Q: The target is an ArsR family transcriptional regulator from a Candidatus Woesearchaeota archaeon: MSKYKEMILSVLSKTGIKSTNEILEELQKKANKVINWHALYRVLMELQSEGKIERLESKAGFFWKKK
The starting antibody Fv, with heavy (HC) and light (LC) chains each numbered sequentially, is: VH: QVQLPESGPRLVKPSETLSLTCSVSGESVSNSDSYWTWIRQHPGKGLEWIGNIYHDGSTKYSPSLKTRLTISIDTSKNQFYLRLNSATAADTAVYYCARGLQRYSEGHYVPLGIDVWGQGTTVTVSS VL: DIVMTQSPLSLPVTPGEPASISCRSSQSLEDSDEFSSIDWYLQKPGQSPQLLIYLISDRASGVPDRFSGSGSGTYFTLKISRVEAEDVGVYYCMQKTDDTSTFGQGTKVEIK

Folding the sequences together gives this model.
Amino acid sequence: MSKYKEMILSVLSKTGIKSTNEILEELQKKANKVINWHALYRVLMELQSEGKIERLESKAGFFWKKK
Amino acid sequence: QVQLPESGPRLVKPSETLSLTCSVSGESVSNSDSYWTWIRQHPGKGLEWIGNIYHDGSTKYSPSLKTRLTISIDTSKNQFYLRLNSATAADTAVYYCARGLQRYSEGHYVPLGIDVWGQGTTVTVSS
Amino acid sequence: DIVMTQSPLSLPVTPGEPASISCRSSQSLEDSDEFSSIDWYLQKPGQSPQLLIYLISDRASGVPDRFSGSGSGTYFTLKISRVEAEDVGVYYCMQKTDDTSTFGQGTKVEIK
């Protein structure tokens, strides 16, 4: 999963905020493979800890945006 | 304010069952935003996770304790319990009950850490 | 099972100075379909533990912003930008997965 960090940042840089499921769908299309939701969530938490993205909370759940 | 006092016998004889109660106030034990956990601390040592029970009654247990361990919940009394069979001196510790937070997001529960802890109760296993 | 190793085990600091504590997991879960995350807890002398950081870098409610967490893979760090006297105690990392939680052995932070 760590090999997808740049691709995840690319998915986020063009639009506002995205849910984990929205990132997952775009990442699976770009990578042409099935990606596990928990594995993606772990990498998103790592990217947030590195200061590259932030998690936002809404009534519908957690969302992500590029910093 | 959520509070989690632990209670139960302070002295347990070897081979007997160590039994503790956590009495929860300020929140329902059936709240889906929370899970309930037991942690212990041996004399002069660090923290050891024992196990969790969730709002749906499911449990997760420390592999080292799993064969002797039961965690249960009573929603009518708003309590959850620790039962550790076949106690030995190695089970002497301070026992904490605690609340973990979780958040439902996109079909998954995300754990958000153990944010409320009881005061701890010392249990000694000795003949 | 996962073993969490903290470094250093003892950390004397002067008030106003930064402090850094590391926590290393014995296994990477990078390609696992299992949930995993890191929390940090503080146990002040004579008190129950308290949550500082969850999900690697999120501060718990009421925790000052001088505490920060980061990391990836198997290596995670808690930083205190300016240590205060009230920050003394034993710090624990914890790796949480779907099935288990595992504490590190603790780091004792003390003044001087």

A: Every structure and every shift in binding here is a prediction, not a measurement.

Q: What does E to P at position 106 of HC do?

A: Computed binding goes down sharply. HC E106, in CDR-H3, hydrogen-bonds to target S19, T20 and N21, including the backbone of the latter two. Proline cannot make those side-chain bonds, and the model finds no reliable placement for this design.

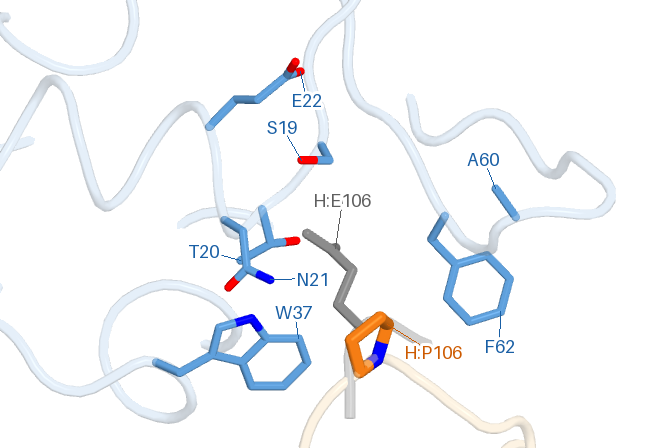
HC E to P at position 106, overlaid on the earlier pose near target S19, T20 and N21, with the old side chain gray, the new one orange and target residues blue. In every panel, a dashed line is a polar contact in that particular model; the text goes by what most predictions agree on, which may be fewer bonds.

Q: And L to E at position 55 of LC?

A: The predicted effect is strongly negative. LC L55, in CDR-L2, rests against target M45. Glutamate leaves the binding pose uncertain, perhaps because a charge is costly beside that nonpolar side chain.

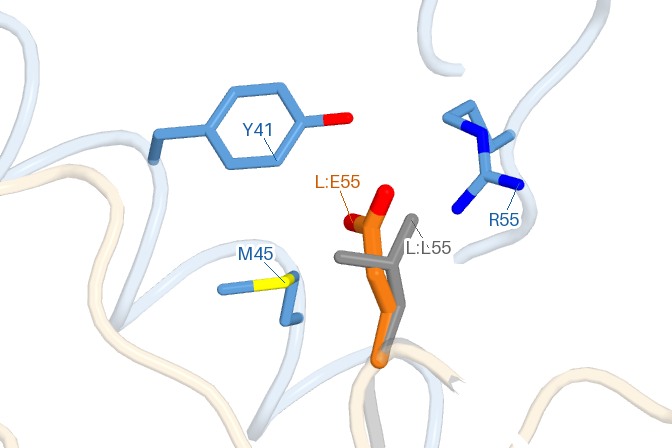
LC L to E at position 55, overlaid on the earlier pose near target Y41, M45 and R55.

Q: How does L to V at position 112 of HC fare?

A: It scores far below the starting design. HC L112 only grazes target F62, valine makes no consistent target contact, and LC S37 loses its packing on target M45. These small differences hardly explain the drop; leucine may help support CDR-H3.

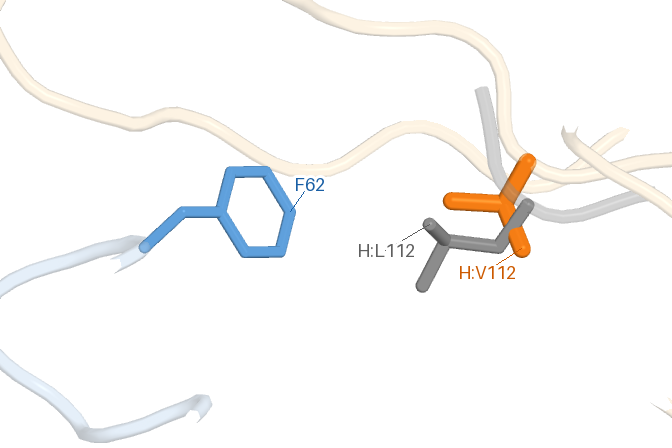
HC L to V at position 112, with target F62.

Q: What about S to T at position 36 of LC?

A: Computed binding goes up, and this becomes the best design so far. Both residues hydrogen-bond to target R42. That arginine gives up bonds to the backbone of LC L29, E30 and S32 and gains one to the backbone of LC G73. Threonine's extra methyl may steady CDR-L1 in this arrangement.

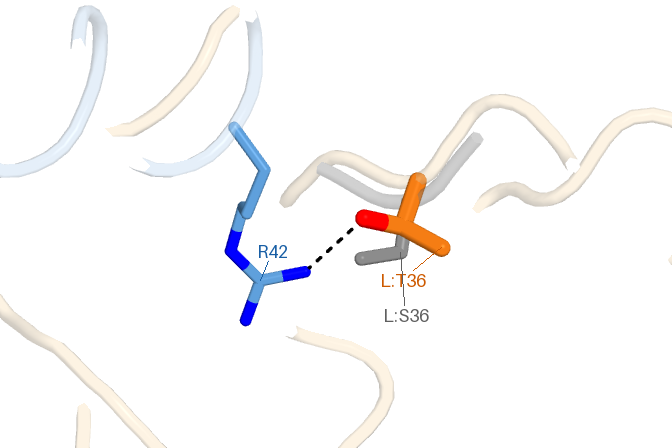
LC S to T at position 36, with target R42.

Q: With LC T36 carried forward, what does S to D at position 32 of LC do?

A: It is predicted to be very harmful. Serine lightly brushes target N36, H38 and A39, and aspartate only skims target A39 and R42. LC T36 and G73 lose their hydrogen bonds to target R42, and LC D31 its bond to target M1. Another charge may unsettle this already acidic loop.

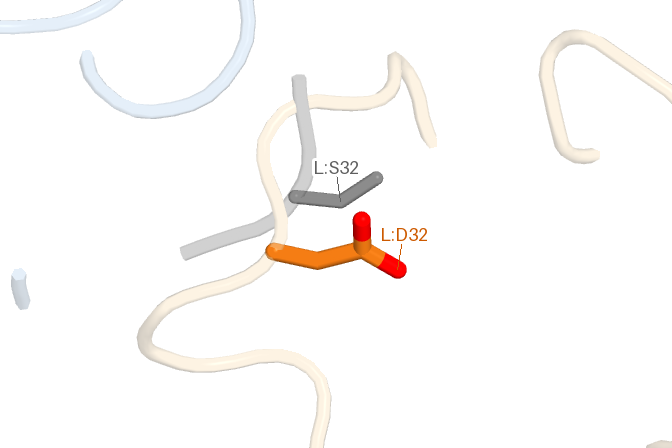
LC S to D at position 32, with no target residue near enough to draw.

Q: And D to K at position 58 of LC?

A: The design is much less likely to bind, by the model. LC D58, in CDR-L2, hydrogen-bonds to target Q48 and forms a salt bridge with target R55. Lysine packs on target M45 but loses both links and brings a positive charge near the arginine, probably a poor trade.

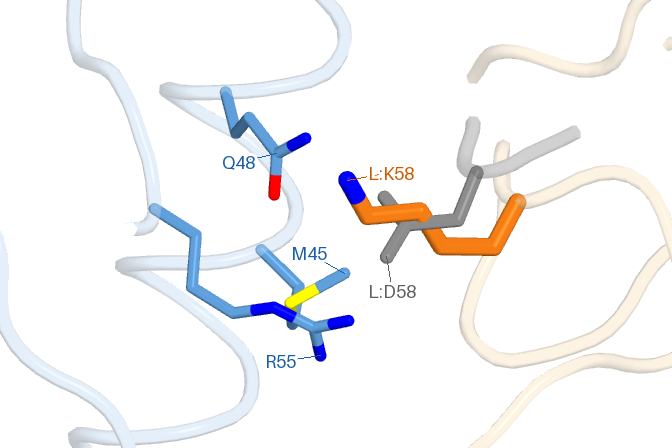
LC D to K at position 58, with target M45, Q48 and R55.

Q: What happens with E to Y at position 106 of HC?

A: Computed binding falls steeply, and no dependable pose emerges. Tyrosine can hydrogen-bond, but its bulky, neutral ring seems a poor substitute for a carboxylate at target S19, T20 and N21. Together with the proline result, this suggests that the glutamate anchors the loop.

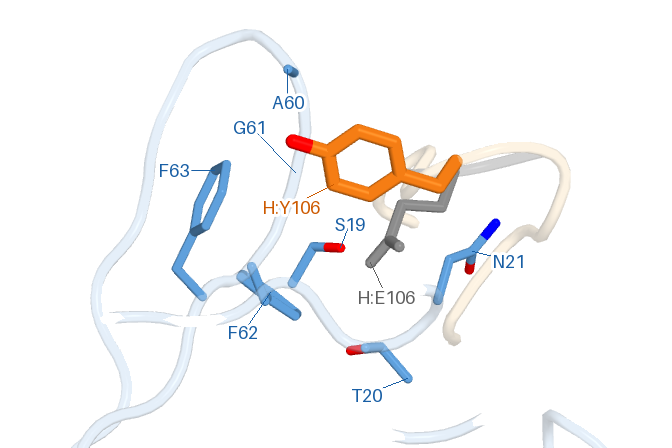
HC E to Y at position 106, with target S19, T20, N21 and F62.

Q: How does T to N at position 36 of LC compare?

A: It scores below the best design so far. Asparagine keeps the hydrogen bond to target R42 and adds packing against it, so the contacts do not explain the loss. Since serine also trails threonine, the branched shape may matter as well as the bond.

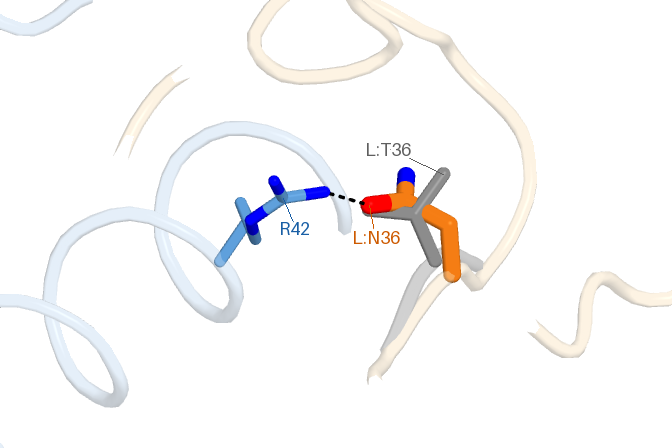
LC T to N at position 36, with target R42.

Q: What about R to H at position 103 of HC?

A: The predicted effect is negative. HC R103, in CDR-H3, forms a salt bridge with target E57, hydrogen-bonds to the backbone of target S58 and lies against target F62. Histidine retains only the packing, probably because it is shorter and mostly uncharged.

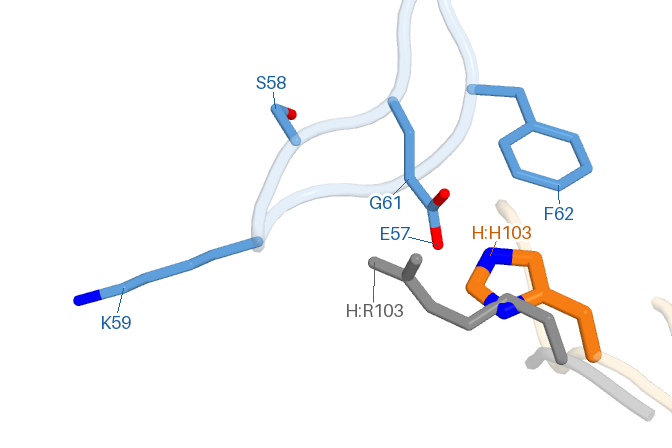
HC R to H at position 103, with target E57, S58 and F62.

Q: And S to A at position 105 of HC?

A: It is predicted to be harmless but no improvement, so serine stays. Alanine gives up serine's hydrogen bond to the backbone of target F62 while packing on target G61 and F62. HC R103 loses its salt bridge and HC E106 a bond to target N21, but they gain bonds to the backbone of target G61 and F62, respectively, which may compensate.

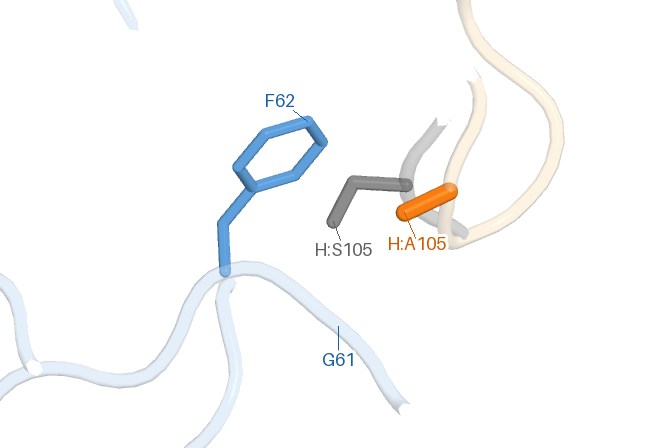
HC S to A at position 105, with target G61 and F62.

Q: What does S to L at position 37 of LC do?

A: Computed binding goes down a long way. Serine sits at the fringe of target R42 and M45, whereas leucine packs on target Y41 and M45. However, LC T36 loses its hydrogen bond to target R42 and LC D31 its bond to target M1, suggesting that the added bulk displaces CDR-L1.

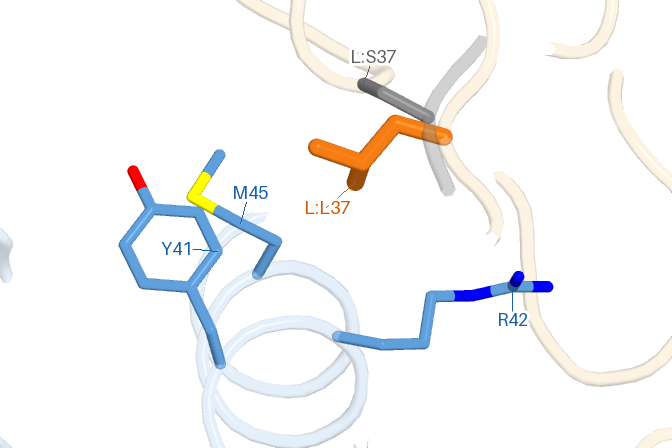
LC S to L at position 37, with target Y41, R42 and M45.

Q: How does V to L at position 110 of HC fare?

A: It scores far below the best design so far. Valine nestles against target Y41 and F62, and leucine reaches target W37 too. Although other contacts appear, HC R103 and S105 lose their hydrogen bonds to the backbone of target S58 and F62. The longer side chain may push CDR-H3 out of position.

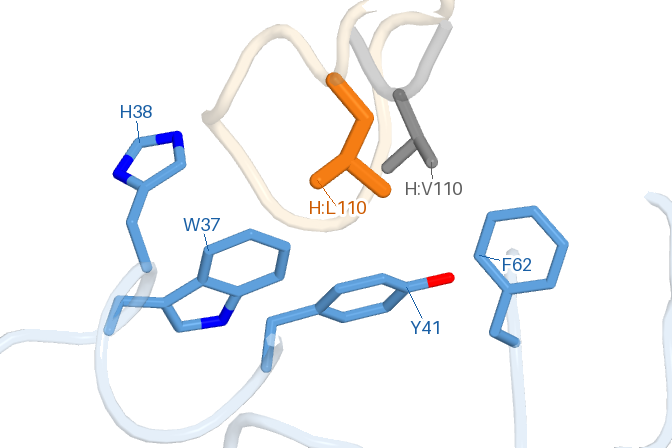
HC V to L at position 110, with target W37, Y41 and F62.

Q: And D to F at position 31 of LC?

A: The predicted effect is heavily negative. Aspartate hydrogen-bonds to the backbone of target M1. Phenylalanine instead lodges among target Y4, L27, I35, A39, L40 and V43. These look like part of the target's hydrophobic core, so the ring may be intruding on the fold while sacrificing a polar contact.

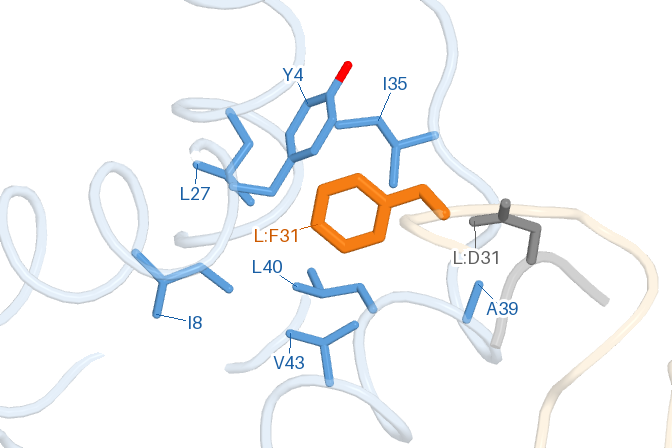
LC D to F at position 31, with target Y4, L27, I35, A39, L40 and V43.

Q: What happens with D to A at position 58 of LC?

A: It is predicted to be very harmful. Alanine loses the links to target Q48 and R55, hardly reaching the latter. As with lysine, LC I56 and S70 also slip off target S49. A large drop without any charge repulsion suggests that aspartate's own interactions matter.

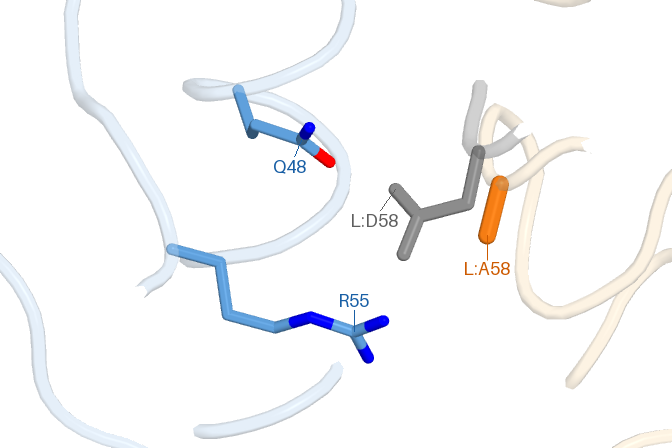
LC D to A at position 58, with target Q48 and R55.

Q: What about L to G at position 55 of LC?

A: The design is more likely to bind, by the model, and becomes the best design so far. Glycine keeps only a faint touch where leucine packs on target M45, while LC S32 gains a backbone-to-backbone hydrogen bond with target A39. Removing bulk may let the chains settle together. Leucine's packing appears dispensable, so the earlier glutamate more likely suffers from its charge.

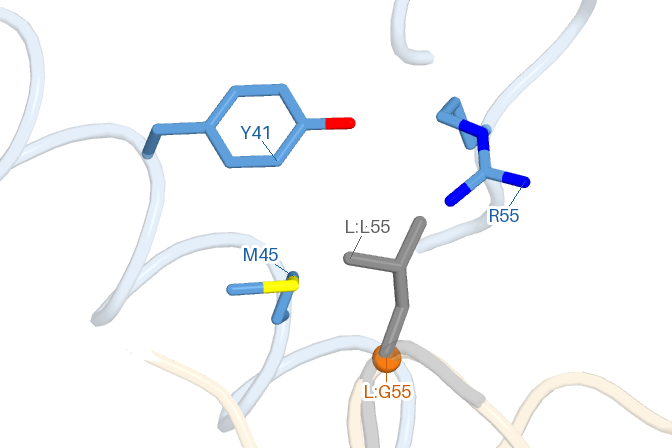
LC L to G at position 55, with target Y41, M45 and R55.

Q: With LC G55 carried forward, what does S to V at position 32 of LC do?

A: Computed binding drops sharply. The backbone bond to target A39 disappears, and valine has no lasting target contact. LC D31, D33 and T36 also lose hydrogen bonds to target M1, H38 and R42, respectively. With aspartate faring badly too, the loop's shape seems to depend on a small serine here.

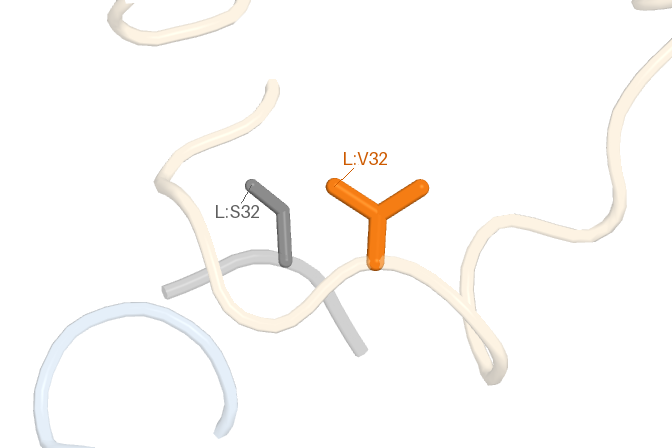
LC S to V at position 32, with no target residue near enough to draw.

Q: Which design is best overall?

A: The one with S to T at position 36 and L to G at position 55, both in LC. It scores far above the start and has a confidently predicted interface: VH: QVQLPESGPRLVKPSETLSLTCSVSGESVSNSDSYWTWIRQHPGKGLEWIGNIYHDGSTKYSPSLKTRLTISIDTSKNQFYLRLNSATAADTAVYYCARGLQRYSEGHYVPLGIDVWGQGTTVTVSS VL: DIVMTQSPLSLPVTPGEPASISCRSSQSLEDSDEFTSIDWYLQKPGQSPQLLIYGISDRASGVPDRFSGSGSGTYFTLKISRVEAEDVGVYYCMQKTDDTSTFGQGTKVEIK

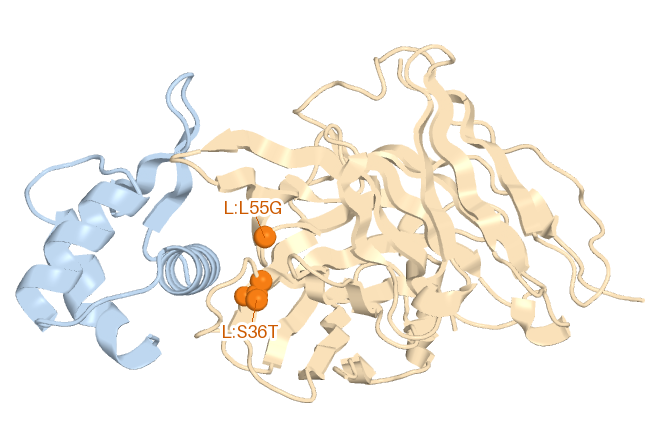
The whole final complex, with the target pale blue, the binder pale orange and the changed side chains as orange spheres.

Q: What does this target want from a binder?

A: The predictions favor well-placed charges: HC E106 at target S19, T20 and N21, HC R103 opposite target E57, and LC D58 at target Q48 and R55. They also favor LC D31 at the target's N-terminus and the branched, hydroxyl-bearing LC T36 at target R42.

Around target Y41, M45 and F62, they favor a close fit over extra bulk, with valine at HC 110, leucine at HC 112, serine at LC 37 and glycine at LC 55. LC 32 does best as serine, while HC 105 accepts serine or alanine.

By the model, a designer should avoid removing or reversing those charges, adding acid at LC 32 or 55, and enlarging side chains for packing at the expense of nearby hydrogen bonds.